The binder covered a patch of a ferritin/DPS domain protein from a Planctomycetaceae bacterium, where helices bearing charged side chains meet a loop with exposed hydrophobic ones.

Target sequence: MAETKISSQLNDLLIQIGRSFLQYVDESWPWVSTAEQESRQTLEDLAANQRESVGALARLLNEYGHFIDFGTYPTVYTSLHYVDVEFLLDQLEQNQAMIVKVCESTATTVQSDSVSANLLRDIAIAEQRRLDELRKLAAK

Starting 63-residue minibinder: SSEEAREALREYIEKLTPSQREQFQRFLRQNPGYTWSDAFRYLRYVFGFGADPRFLRFFRRAR

Here is the predicted structure of the unmutated complex.
Amino acid sequence: MAETKISSQLNDLLIQIGRSFLQYVDESWPWVSTAEQESRQTLEDLAANQRESVGALARLLNEYGHFIDFGTYPTVYTSLHYVDVEFLLDQLEQNQAMIVKVCESTATTVQSDSVSANLLRDIAIAEQRRLDELRKLAAK
Amino acid sequence: SSEEAREALREYIEKLTPSQREQFQRFLRQNPGYTWSDAFRYLRYVFGFGADPRFLRFFRRAR
Repeated sequence: MAETKISSQLNDLLIQIGRSFLQYVDESWPWVSTAEQESRQTLEDLAANQRESVGALARLLNEYGHFIDFGTYPTVYTSLHYVDVEFLLDQLEQNQAMIVKVCESTATTVQSDSVSANLLRDIAIAEQRRLDELRKLAAK
Repeated sequence: SSEEAREALREYIEKLTPSQREQFQRFLRQNPGYTWSDAFRYLRYVFGFGADPRFLRFFRRAR
């Protein structure tokens, strides 16, 4: 059974990803008047795909017998409504890049539990792919 | 409204497969102080629920 410390690290990562700026944008659509239909669809798809990582963490926490704290969105996100699409995509990219780094560092922190570490490495790869897609969207 | 969100939650819980229901029941046992906002988050993240307008209205209000 994983230690309480490992489960706490998993829950912290769950909050980082589940309360990411990408998830916030998907739920609130703060730039509706400035976004093209294609960009909106891409962000919706990325957000839905990202929730698979959050779900995997939630399932592992359940298997470890640990409660799940879903956290809350950073309040600063509310200040990003009605910005132009270029600025919004830049903020999405920055937040996603931070998430990749947190996934990788957390995988190292929990490396004594190979199940957790392997899951987090898989999640890091998936989050990197989402970052790559955000960069492609921003290059348009 | 919270009443619409509760109705949506009940409807989705009733439609869970046996495997999904077991996972959801385990979540409830592990989180005895859960709010129904937490239950919506679980459904959204673990089972992919979230396109329902009743969920979206709830999330936008509860953020």

The structures were all computed, and each change in affinity was judged from a modelled interface, never measured.

## Step 1: R26Y, R41K, R44E

Binder R26, in helix 2, rested against target N62. In helix 3, R41 touched the target's R19 and F70 and formed a salt bridge with its E27, while R44 paired with target D26 beside target R51.

Predicted affinity decreased sharply, and the variant could not be placed reliably. Glutamate facing the acidic target D26 may have contributed, but the three effects could not be separated. The start remained the working design.

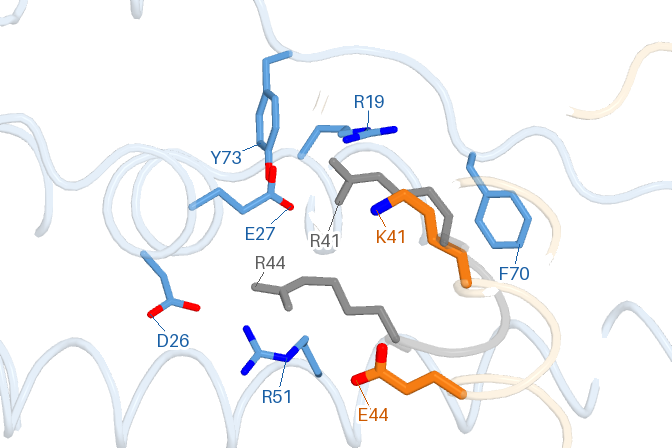
R41K and R44E near target R19, D26, E27 and R51, with old side chains in gray, new ones in orange and target residues in blue. In every panel, a dashed line is a polar contact in that particular model; the text goes by what most predictions agree on, which may be fewer bonds.

## Step 2: R26N, Y42W, R44Y

Binder R26 touched target N62, and R44 paired with target D26. Y42, in helix 3, hydrogen-bonded to the target's N62 and lay against its I68 and F70.

The set lowered predicted affinity and was dropped. N26 made no lasting contact, W42 kept only target F70, and Y44 hydrogen-bonded to target R51. The binder shifted and lost contacts with the target loop at G65 and I68, a plausible cause.

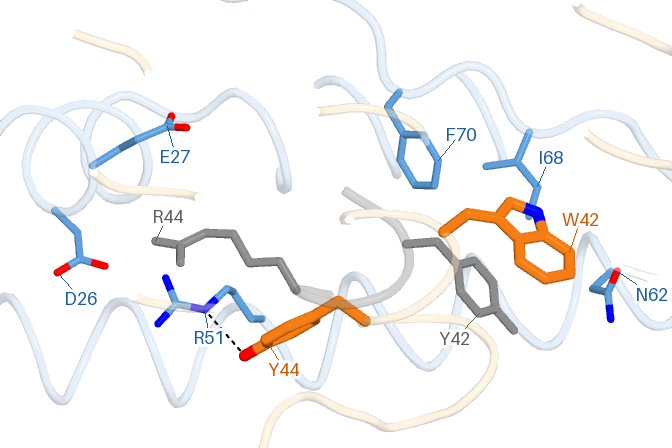
Y42W and R44Y with target D26, R51, N62, I68 and F70.

## Step 3: Q30Y

Binder Q30, in helix 2, sat against G65 in the target loop.

Predicted affinity was essentially unchanged, so glutamine stayed. Tyrosine touched the same glycine, and its ring apparently found nothing more to grip.

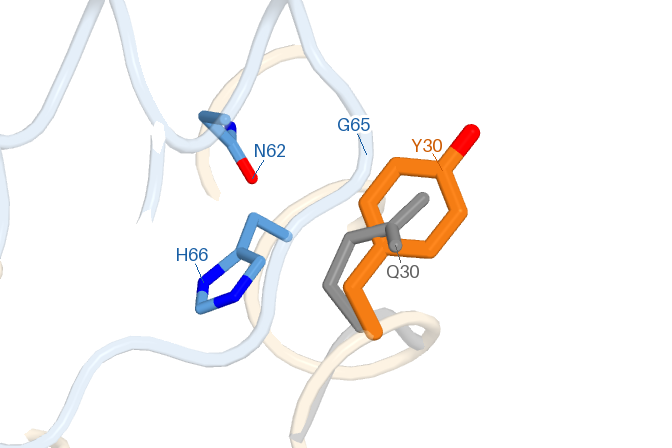
Q30Y beside target N62, G65 and H66.

## Step 4: Q23N, D38E, R41S

Binder Q23, in helix 2, grazed target R59 and N62. D38, in helix 3, touched target F70, and R41 paired with target E27.

Predicted affinity decreased, and none of these was kept. The N23 backbone hydrogen-bonded to target N62, and both E38 and S41 touched target F70. However, the salt bridges to target E27 and D26 (the latter from binder R44) disappeared, which probably outweighed the gains.

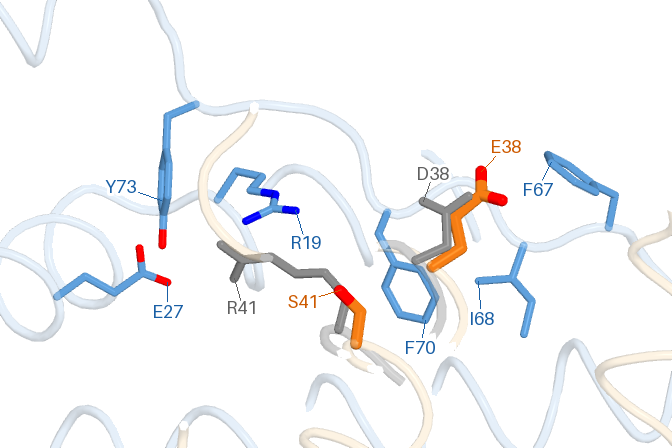
R41S and D38E near target R19, E27 and F70.

## Step 5: R41K

This replacement alone changed the binder arginine that lay against target R19 and F70 and paired with target E27.

The result was a decrease in predicted affinity, so arginine stayed. Lysine remained near the like-charged target R19 but missed target E27, and binder R44 lost its salt bridge too. Positive charge alone seemed insufficient without arginine's longer reach and broad guanidinium group.

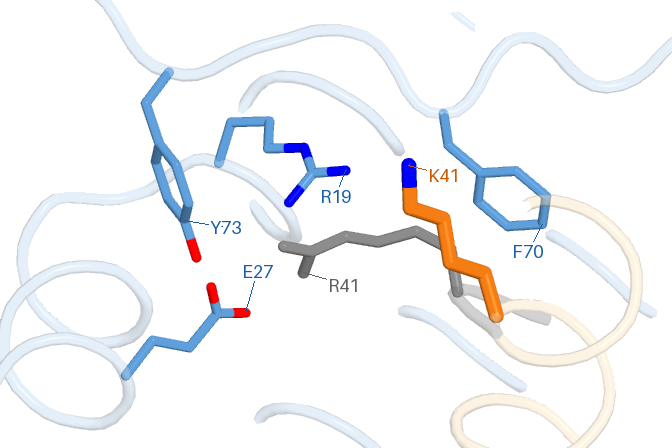
R41K among target R19, E27, F70 and Y73.

## Step 6: F27H

Binder F27, in helix 2, nestled against the target's I68 and F70.

Predicted affinity decreased steeply, and the replacement was discarded. Histidine hydrogen-bonded to target N62 and still touched target I68, but lost target F70. Binder Y34 picked up loop contacts, yet these apparently could not make up for putting a smaller, polar ring on a hydrophobic patch.

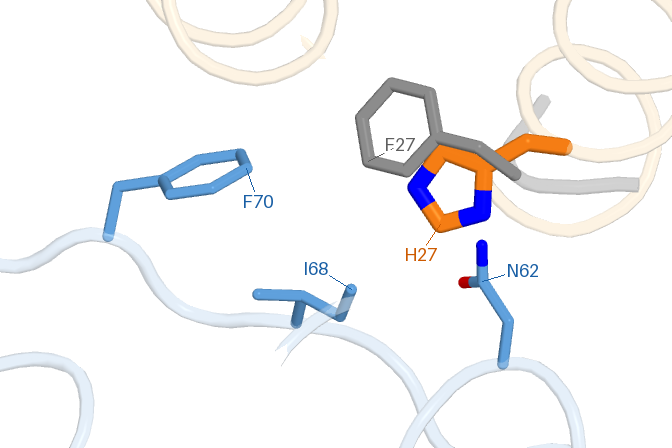
F27H with target N62, I68 and F70.

## Step 7: V46Y

Binder V46, in helix 3, leaned on target R59.

A large decrease in predicted affinity ruled this out. No dependable binding arrangement emerged, perhaps because tyrosine was too bulky to fit against the target helix.

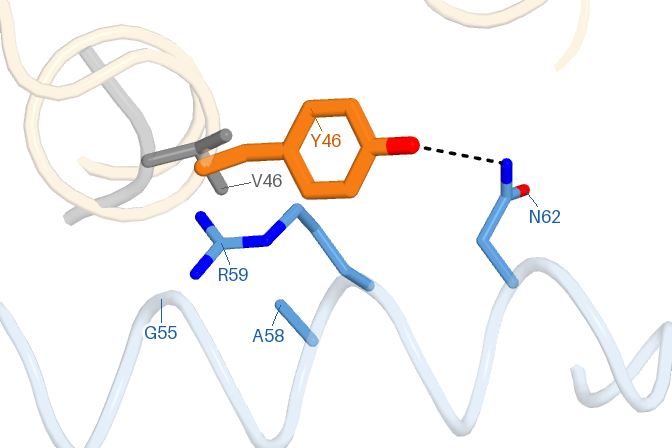
V46Y facing target G55, A58, R59 and N62.

## Step 8: Y12F, R44Y, F59Y

Binder Y12, in helix 1, made no lasting target contact. R44 paired with target D26 but sat near the like-charged target R51, and F59, in helix 4, touched target E27.

Predicted affinity increased, and all three replacements entered the working design. Y44 lay against target R51 and hydrogen-bonded to it, Y59 brushed that arginine, and F12 stayed off the target. The binder shifted, bringing Q23 to target N62, Q30 to target F67 and Y45 to target G55. Relieving repulsion with target R51 may have helped, but R44Y was also in the unsuccessful step 2 and was never tested alone.

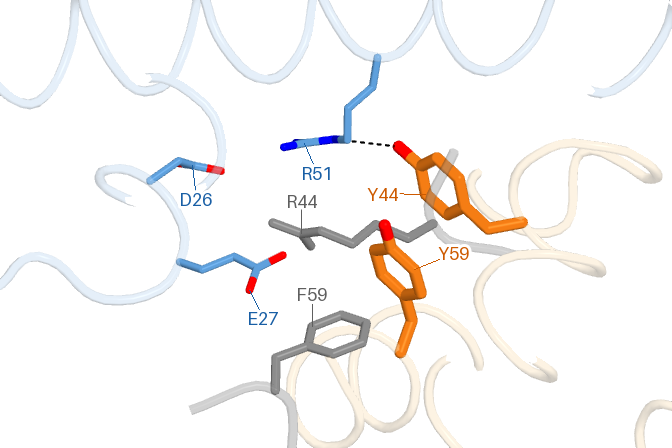
R44Y and F59Y near target D26, E27 and R51.

## Step 9: Q30F, Y42E, Y44H

Binder Q30 now touched target F67, Y42 spanned target N62, I68 and F70, and Y44 engaged target R51.

Predicted affinity decreased heavily, and the set was rejected. The model settled on no trustworthy complex. Burying glutamate against the hydrophobic patch was one likely problem, though the other replacements could have contributed.

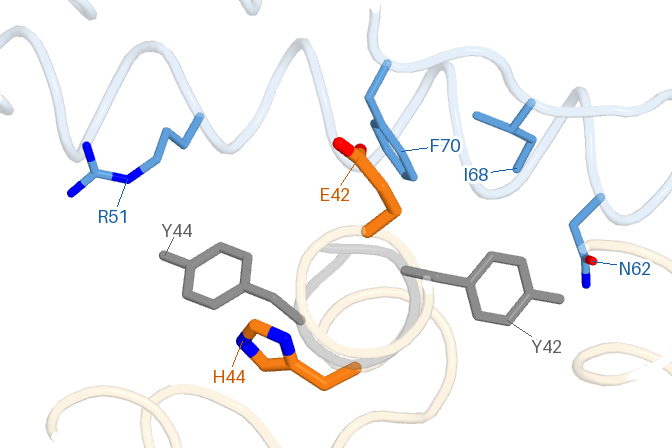
Y42E and Y44H, laid onto the earlier design's pose, with target R51, N62, I68 and F70.

## Step 10: Q23R

Binder Q23 hydrogen-bonded to target N62 in the working design.

Arginine decreased predicted affinity and was not kept. It only skimmed target N62, so the likely cost was a hydrogen bond lost with nothing in return.

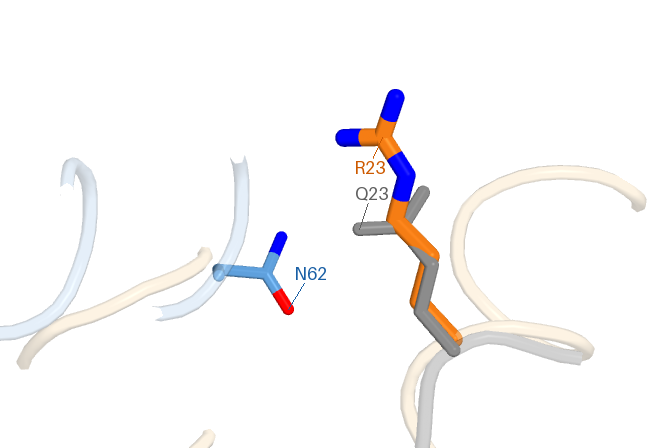
Q23R next to target N62.

## Step 11: Q23H

Histidine took the place of the same binder glutamine, the partner of target N62.

Predicted affinity held about level, and Q23 stayed. Histidine also gave up the bond, but binder R26 formed one to target N62, which may have compensated.

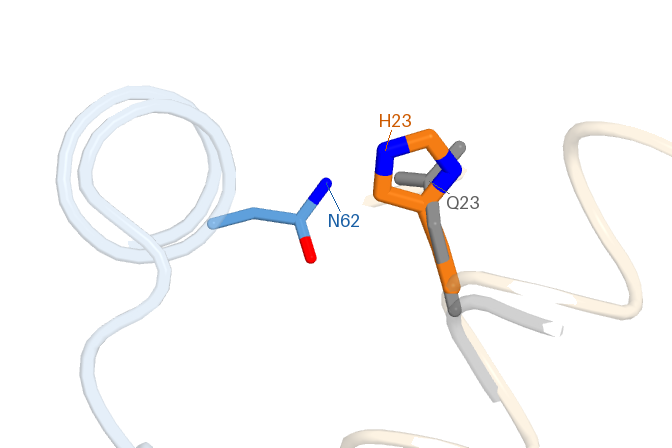
Q23H next to target N62.

## Step 12: Y42F

Binder Y42 hydrogen-bonded to target N62 while its ring covered target I68 and F70.

Removing the hydroxyl increased predicted affinity, and F42 joined the working design. The ring touched all three target residues, and binder R26 gained a hydrogen bond to target N62. A fully nonpolar ring probably suited this pocket, with a neighbor supplying the polar partner.

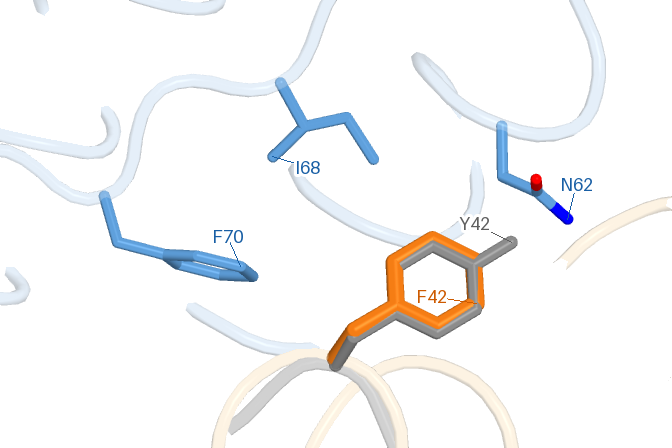
Y42F against target N62, I68 and F70.

## Step 13: S2R, E22R, R63P

Binder S2 (helix 1) and E22 (helix 2) had no stable target contacts. The C-terminal R63 formed a salt bridge with target E27.

Predicted affinity decreased, so the working design stood. None of the new residues engaged the target. Binder R60 paired with target D26 but also approached target R51, and this seemingly did not offset the lost bridge.

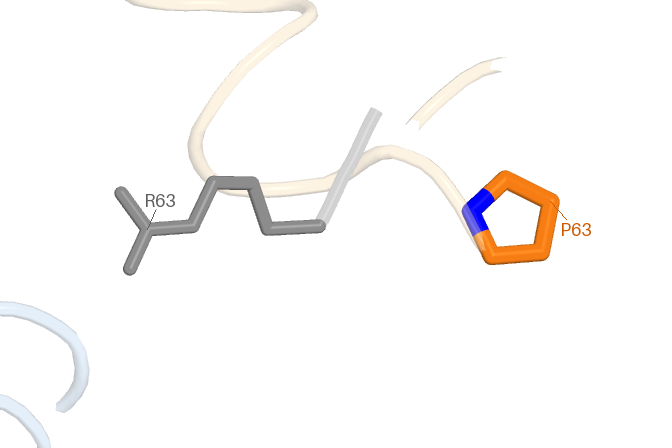
R63P, with the old binder laid onto the new pose and no target residue close enough to draw.

## Step 14: R63P

Here the binder arginine paired with target E27 was replaced on its own.

Again predicted affinity decreased, and R63 stayed. Proline made no lasting contact, and although binder R60 reached target D26, the terminal salt bridge appeared to be worth more.

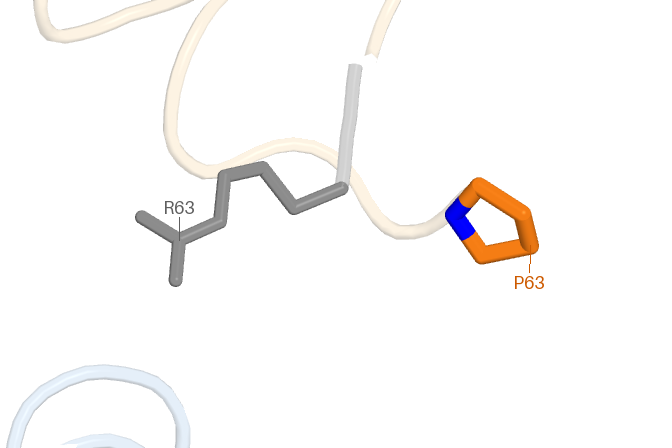
R63P alone, with the old binder laid onto the new pose and no target residue within drawing range.

## Step 15: W36L

Binder W36, in helix 3, had no persistent contact with the target.

Predicted affinity increased, and L36 was carried forward. Leucine did not engage the target either, so the contacts did not explain the gain. An effect on the binder's own fold is one possibility.

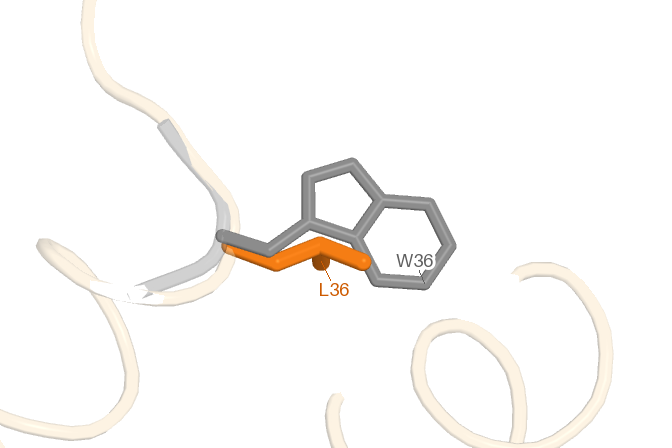
W36L, with no target residue close enough to draw.

## Step 16: Q23N, N31R, R60K

Binder Q23 hydrogen-bonded to target N62, N31 (in a loop) grazed target F67 and I68, and R60 (helix 4) held no lasting contact.

There was little change in predicted affinity, and the set was not adopted. N23 kept the hydrogen bond, R31 paired with target D69, and K60 paired with target D26 near target R51. Binder R26 and Q30 lost their hydrogen bonds to target N62 and G65, perhaps cancelling the gains.

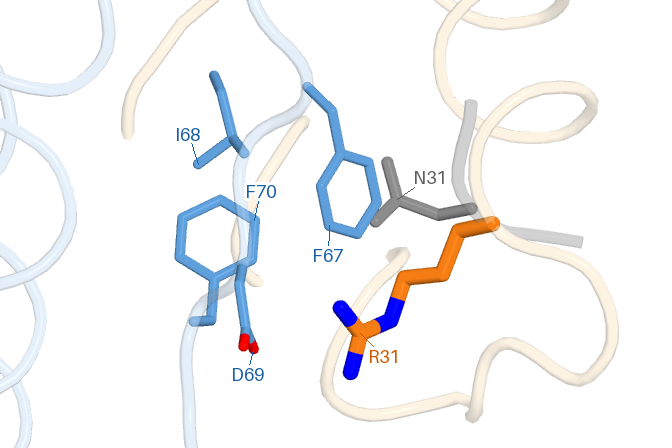
N31R beside target F67, I68, D69 and F70.

## Step 17: R63P

Proline was tried again, now with L36 present. Binder R63 still paired with target E27 and also lay near target R51.

Predicted affinity decreased, leaving R63 in place. Proline held no target contact, suggesting that the salt bridge outweighed any repulsion from target R51.

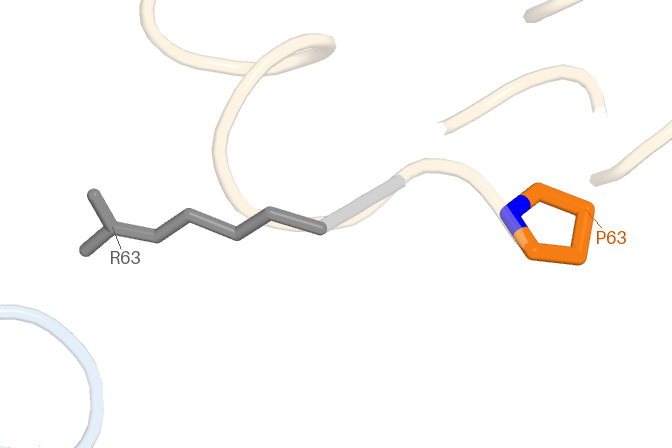
R63P, with the old binder laid onto the new pose and no target residue near enough to show.

## Step 18: N31R, R61A, R63P

Binder N31 lightly touched target F67 and I68, R61 (helix 4) did not engage the target, and R63 paired with target E27.

Together these decreased predicted affinity and were set aside. R31 reached target F67 and D69, while A61 and P63 held no contacts. Proline, which had been costly alone, was the likeliest cause.

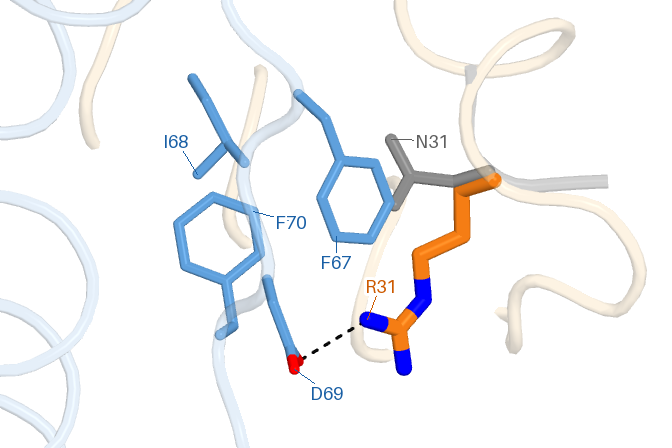
N31R with target F67, I68, D69 and F70.

## Step 19: E22R, N31R, Y34A

Binder N31 skimmed the target loop, while E22 and the loop residue Y34 had no lasting target contacts.

Predicted affinity stayed about the same, and the working design was retained. R31 touched target F67, paired with target D69 and hydrogen-bonded to the target I68 backbone, while R22 and A34 remained unengaged. The contacts did not explain the lack of gain.

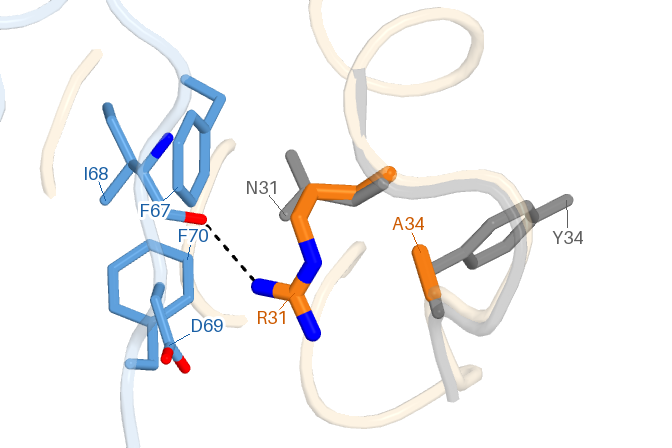
N31R and Y34A near target F67, I68, D69 and F70.

## What this target wants from a binder

The best design came from step 15 and carried Y12F, W36L, Y42F, R44Y and F59Y. Its predicted affinity was far above the start's, and its interface was modelled with confidence.

Final sequence: SSEEAREALREFIEKLTPSQREQFQRFLRQNPGYTLSDAFRFLYYVFGFGADPRFLRFYRRAR

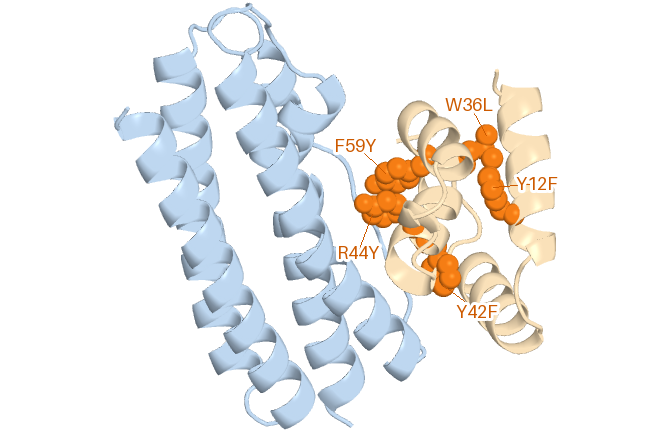
The whole final complex, with the target pale blue, the binder pale orange and side chains that differ from the start as orange spheres.

The predictions favored nonpolar rings at binder positions 27 and 42, over the target's I68/F70 patch, and a compact residue like valine at 46, against target A58 and N62. Hydrogen bonds from binder Q23, R26 and Q30 held target N62 and G65 beside that patch. Binder Y45, never varied, lay across target R51, V54, G55 and F70.

On the charged side, they favored arginines at binder 41 and 63, both paired with target E27. Tyrosine at binder 44 suited target R51, though it won only alongside other replacements. Leucine at 36 helped without any lasting target contact.

They disfavored a polar ring at binder 27, a large ring at 46, arginine at 23, lysine at 41 and proline at 63. Added salt bridges to target D26 or D69 brought no net predicted gain in the combinations tried.